# Design review: a minibinder for the molybdopterin synthase sulfur carrier subunit

The starting design is a helical minibinder of 69 residues, set against the molybdopterin synthase sulfur carrier subunit from Betaproteobacteria.

Target: MRVKLFYFAKVREALGVDREEIDLVSSIETVADLVDFLKSRGSAWQATFSELSSMRMAVNQEIVDDSHAIRANDEVAFFPPITGG

Starting design: SEDEEIAKKYGRIVAKFAIEELGYTKEELIEALEKAIKDGTAEEYNLEPENPENQLKGVKDFIEELDAQ

Co-folded model of the target and the binder:
Amino acid sequence: MRVKLFYFAKVREALGVDREEIDLVSSIETVADLVDFLKSRGSAWQATFSELSSMRMAVNQEIVDDSHAIRANDEVAFFPPITGG
Amino acid sequence: SEDEEIAKKYGRIVAKFAIEELGYTKEELIEALEKAIKDGTAEEYNLEPENPENQLKGVKDFIEELDAQ
């Protein structure tokens, strides 16, 4: 399953990458599964996704939680909470 | 370019979050973001200080889509 990933703001800064396209194994079904996969990539990934426990996510520009299903050709965005003001 | 489209996608996400979860009106959000960009405080709205103009375009695109519904 191929997906597009986007990393914004402090997530992008922490990882040093702003976008990528990857093929996911079929056992990855939800945003939570995807996050677990990303954390397994290395120490910077694990630190970023563990320390940003309030990280926000969007699938196809719809704000979602980590139980949201992922399908082929989805665009998944990771960004910190918007604090405002 | 691809960089511009990605910046617009993030702007759409910022706008959606501000309106749906933070309770901004469309007019309040545009006024707040334009002021923050001019004042150099755009980072308070999670806009990237290096390229906020395309992100603001994404905010405006989202608002125009809401108005068209």

Binder helix 1 lies across the target's strands, with I6, Y10 and I13 covering a hydrophobic patch formed by target F6, F8, A58 and F79. Binder E2 and D3 pair with target R19, and binder K9 with target E75. Helix 3 and the following loop meet the target's C-terminal tail, while binder E48 reaches target R12.

All structures and outcomes here are computed predictions, and none has been measured. Each round modifies the best design so far, called the reference.

## Round 1: N46A and E50D

In the binder's loop, N46 hydrogen-bonds to the backbone of target P80 and P81 and touches I82; E50 has no steady partner. The pair is predicted to improve binding and becomes the reference. A46 rests on target P80, D50 forms a salt bridge with target R12, and binder E44 gains a backbone-to-backbone bond with target T83. Either change could be responsible.

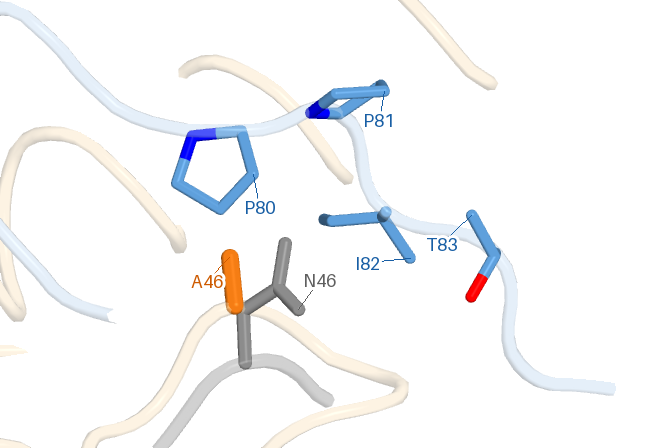
N46A beside target P80, P81, I82 and T83, with the old side chain gray, the new one orange and target residues blue. These views use one predicted model apiece and draw its polar contacts as dashes; a bond that most other predictions lack is treated as absent in the text.

## Round 2: D3E and V14I

On helix 1, D3 pairs with target R19 and V14 grazes target I82. The variant scores level with the reference, which stays. E3 loses the salt bridge and I14 adds nothing, suggesting that this bridge is dispensable.

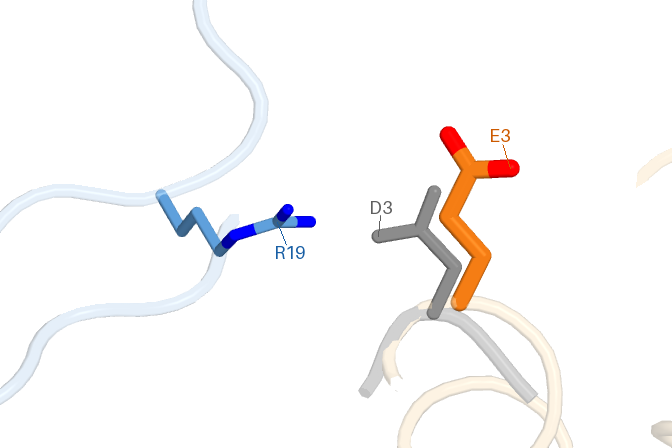
D3E beside target R19.

## Round 3: Y10L and V14L

Binder Y10 lies against target F8 and F79, and V14 skims target I82. The result scores far below the reference. No reliable bound arrangement emerges, so lost aromatic packing is only a possible explanation.

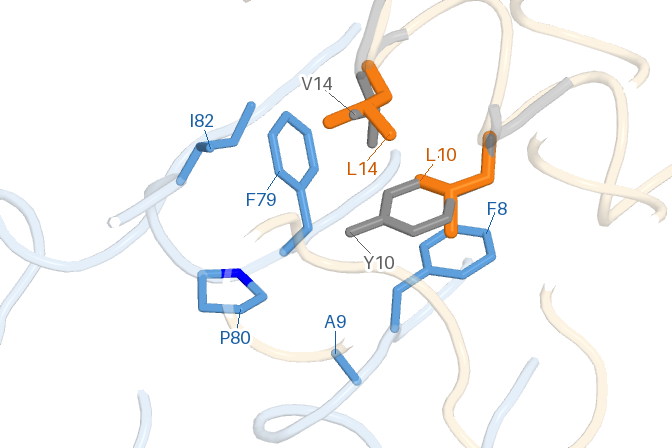
Y10L and V14L with target F8, A9, F79, P80 and I82.

## Round 4: F17Y and P49S

F17, on helix 1, touches target R56 and I82, while loop residue P49 makes no lasting contact. This design comes out far ahead in the prediction, and both changes are kept. Y17 additionally contacts target I63, F79 and P81 and hydrogen-bonds to the I82 backbone; S49 finds no partner. The new hydroxyl plausibly anchors the tail, though the round does not isolate it.

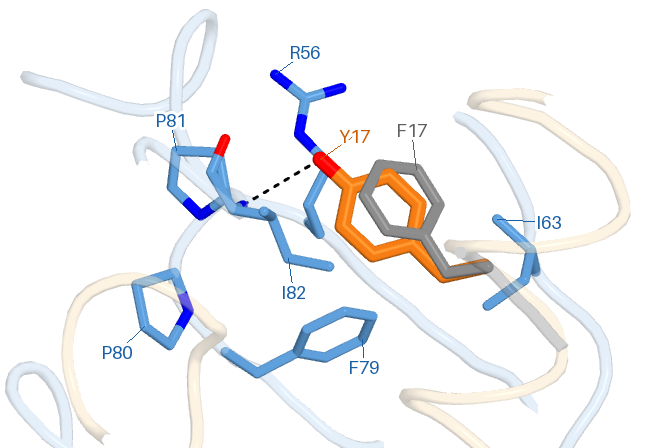
F17Y among target R56, I63, F79, P81 and I82.

## Round 5: Y17M and E48Y

Binder Y17 links the target's strands and tail. E48 touches target F8 and A9, bonds to the A9 backbone and pairs with target R12. Replacing both is predicted to impair binding severely. Most packing survives, but both hydrogen bonds and the salt bridge disappear, suggesting that bulk cannot replace these polar contacts.

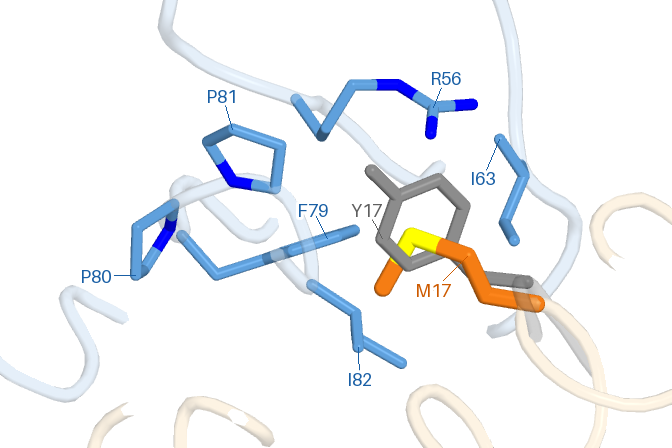
Y17M among target R56, I63, F79, P81 and I82.

## Round 6: V14I and L22V

Along helix 1, V14 brushes target I82 and L22 rests against it. The prediction is essentially unchanged, and neither change is kept. I14 reaches target F79 while V22 loses its contact, so a gain may offset a loss.

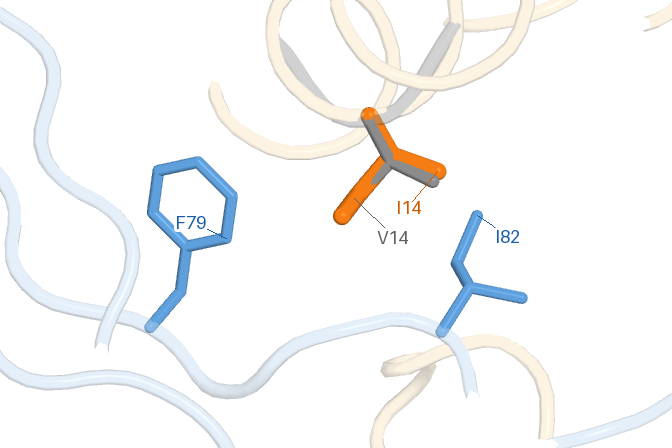
V14I near target F79 and I82.

## Round 7: Y10K and K26R

Binder Y10 covers target F8 and F79; K26, on helix 2, has no stable contact. The variant scores below the reference. K10 keeps target F8 but loses F79 and brings its positive charge near target R12. Poorer packing and repulsion are likely causes.

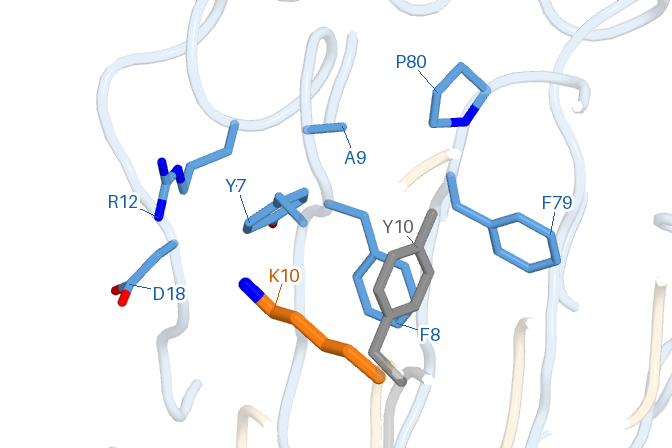
Y10K with target F8, R12 and F79.

## Round 8: V14I and E48D

Binder V14 lightly touches target I82, and E48 engages target F8, A9 and R12. Together the changes are predicted to be helpful, and they enter the reference. I14 meets target F79, while D48 keeps the backbone bond and salt bridge with less packing. Binder Y24, A46 and S49 gain contacts with target G84, P80 and E13, respectively. Since V14I brought no gain in earlier pairings, the shorter acid may seat the loop better, alone or in concert with I14.

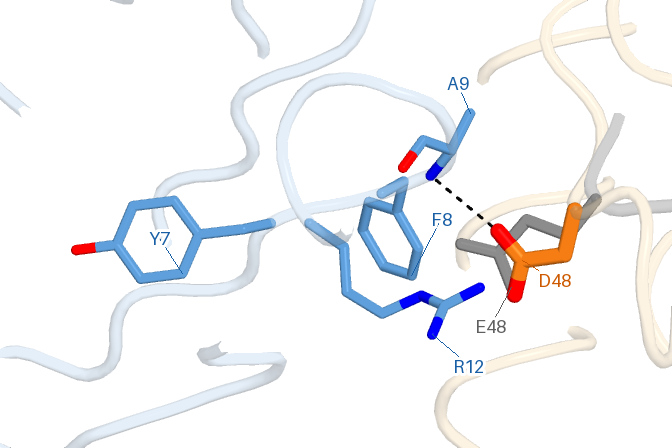
E48D beside target Y7, F8, A9 and R12.

## Round 9: Y10K and E20Q

Binder Y10 sits on target F8 and F79, whereas E20, further along helix 1, has no regular partner. The design comes out behind in the prediction. K10 bonds to the backbone of target Y7, which apparently cannot make up for leaving F79 and approaching target R12.

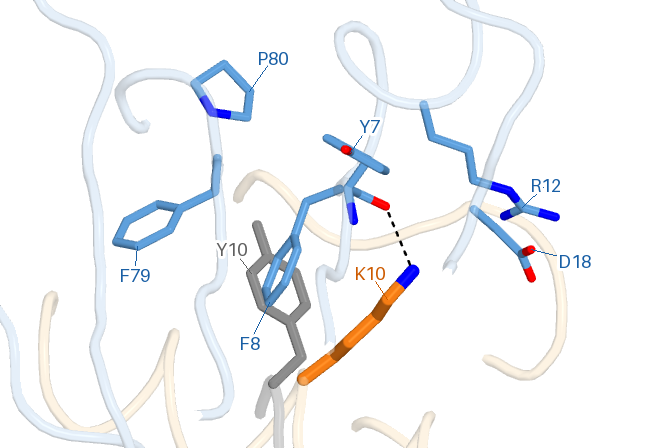
Y10K with target Y7, F8, R12 and F79.

## Round 10: E20Q and K57Q

Neither E20 on helix 1 nor K57 on helix 4 steadily touches the target. The changes are predicted to be harmless but are not adopted. Both glutamines also stay clear, and the result points to Y10K as the previous round's liability.

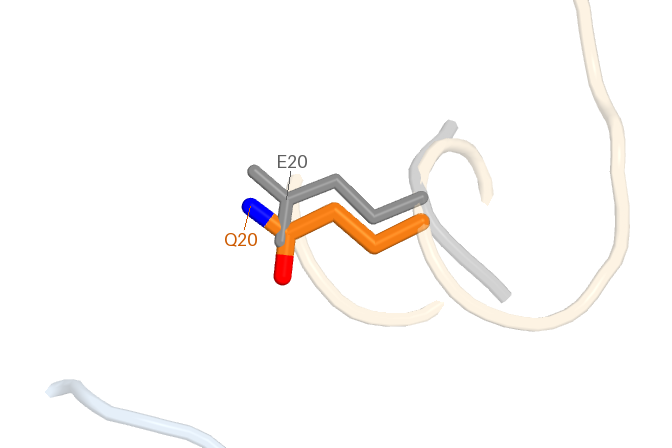
E20Q, with no target residue close enough to draw.

## Round 11: Y10K and E43D

Binder Y10 contacts target F8 and F79; E43, on helix 3, has no persistent contact. This pairing is predicted to impair binding. K10 bonds to the target Y7 backbone and pairs with target D18, yet again loses F79 and sits near target R12. Even a salt bridge seems a poor exchange for the ring.

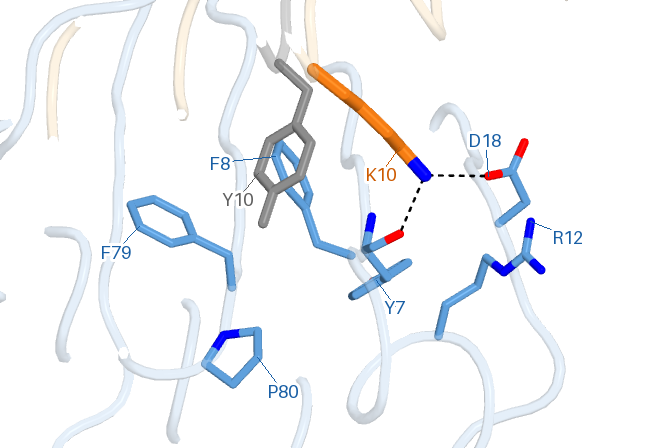
Y10K with target Y7, F8, R12, D18 and F79.

## Round 12: E20Q and E27K

Binder E20 and E27, the latter on helix 2, both lack steady target partners. The variant scores about the same as the reference, which stands. Neither replacement engages the target, probably explaining why the altered charge matters little.

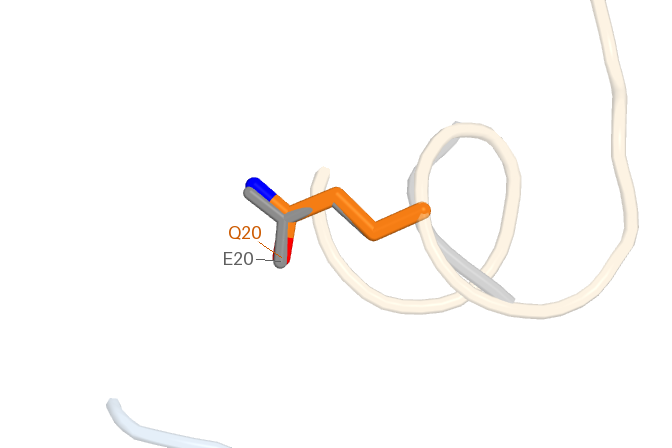
E20Q, with no target residue within drawing range.

## Round 13: Y10W and Y24H

Binder Y10 rests on target F8 and F79, and loop residue Y24 bonds to the backbone of target G84. The design falls far behind in the prediction. W10 retains both aromatic partners, but H24 loses its bond, binder I14 leaves target F79, and binder Y17 loses its bond to target I82. The larger ring may displace its neighbors, although Y24H could share the blame.

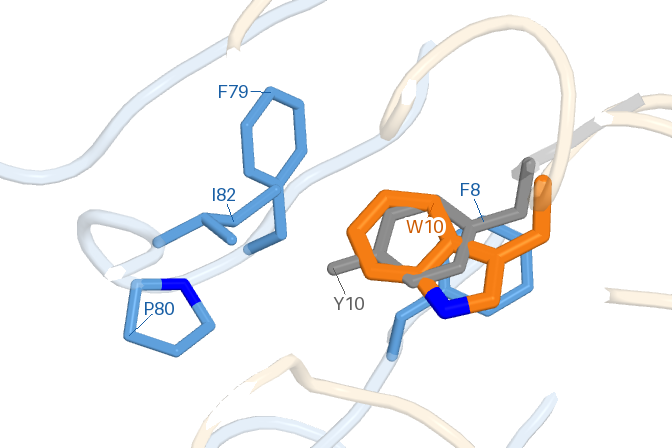
Y10W against target F8, F79, P80 and I82.

## Round 14: K9L and S49P

K9, on helix 1, touches target Q61 and pairs with target E75; S49 hydrogen-bonds to target E13. Predicted binding hardly moves, and the reference is retained. L9 still contacts Q61, but both polar links vanish, as do binder D48's bond to target A9 and D50's bridge to target R12. The contacts do not readily explain this tolerance.

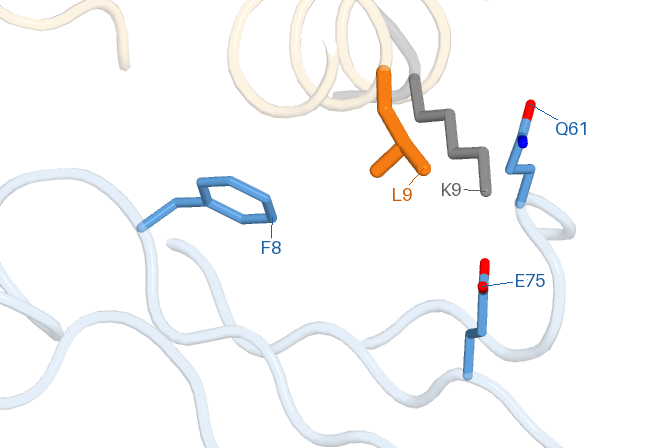
K9L near target F8, Q61 and E75.

## Round 15: E44K and A46V

E44, on helix 3, pairs backbone to backbone with target T83 and G84, and binder A46 touches target P80. The combination is predicted to be very harmful. V46 adds contact with target I82, but K44 holds only G84, and binder Y17, Y24 and S49 lose their hydrogen bonds. Extra bulk or the reversed charge may unseat the tail.

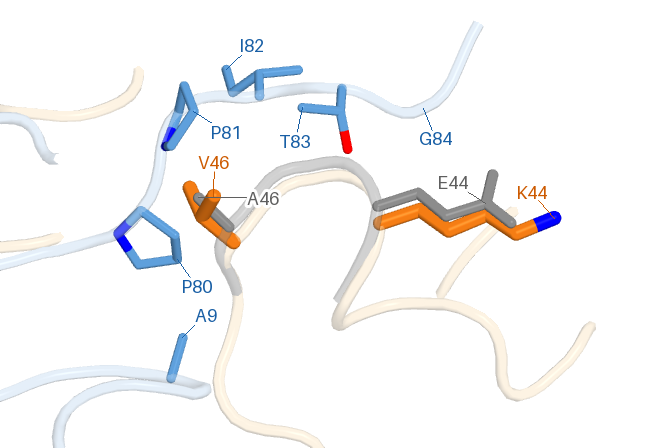
A46V and E44K beside target A9 and P80 through G84.

## Round 16: K9A and Y45V

Binder K9 engages target Q61 and E75. Y45, on helix 3, lies against target I82 and G84 and bonds to the G85 backbone. The variant scores far below the reference. Both smaller residues scarcely reach the target, and binder Y17 loses target F79 and its bond to I82. Given the tolerance of K9L, Y45V seems the likelier cause, though alanine also gives up packing that leucine retains.

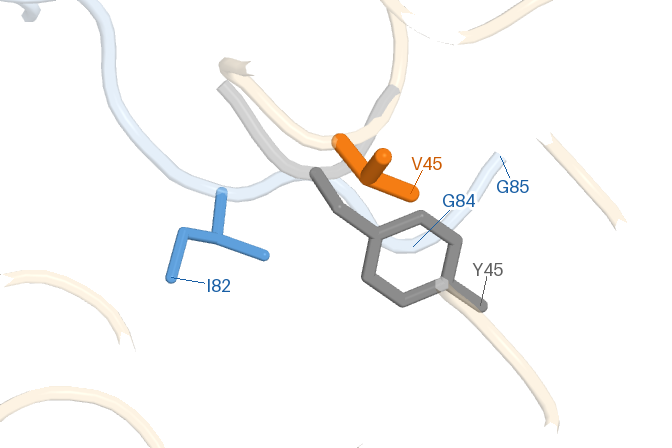
Y45V beside target I82, G84 and G85.

## Round 17: Y10T and D48E

Binder Y10 spans target F8 and F79, while D48 holds target A9 and R12. The prediction puts this design behind the reference. T10 and binder I14 both lose target F79; E48 keeps the polar links but approaches negatively charged target E13. Either effect could contribute.

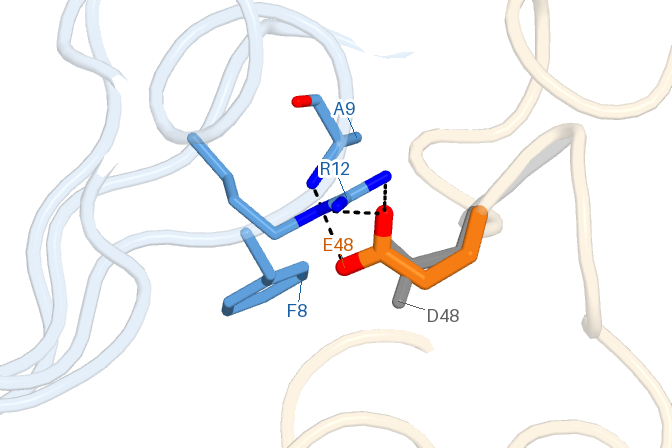
D48E beside target F8, A9 and R12.

## The design with V14I, F17Y, N46A, E48D, P49S and E50D

The round 8 design is the best overall. It scores far above the start, with a confidently predicted interface.

Final design: SEDEEIAKKYGRIIAKYAIEELGYTKEELIEALEKAIKDGTAEEYALDSDNPENQLKGVKDFIEELDAQ

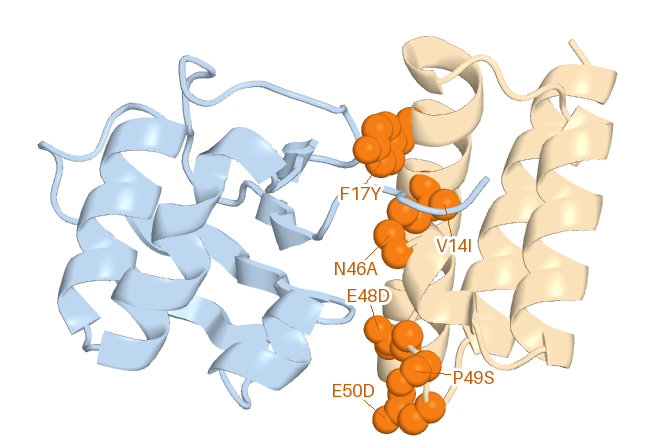
The final complex, with the target pale blue, the binder pale orange and side chains that differ from the start as orange spheres.

## What this target wants

On helix 1, the predictions favor hydrophobic I6, I13 and I14 over the target's strands, with Y10 spanning target F8 and F79. Every variant replacing Y10, whether with leucine, lysine, threonine or tryptophan, falls behind. At binder position 17 they favor tyrosine, which combines packing with a hydrogen bond to the target I82 backbone.

The target's tail appears best held through its backbone, by binder Y17, Y24, E44 and Y45, with a small alanine at 46. Near target R12, the predictions favor short acids at binder positions 48 and 50 and disfavor a positive charge at 10.

Because changes come in pairs, individual assignments remain inferences. With that caution, the predictions argue against removing the binder's interface tyrosines or combining lysine at 44 with valine at 46. The changes tried at binder positions 20, 27 and 57 offer little, and the salt bridges from binder D3 and K9 appear expendable.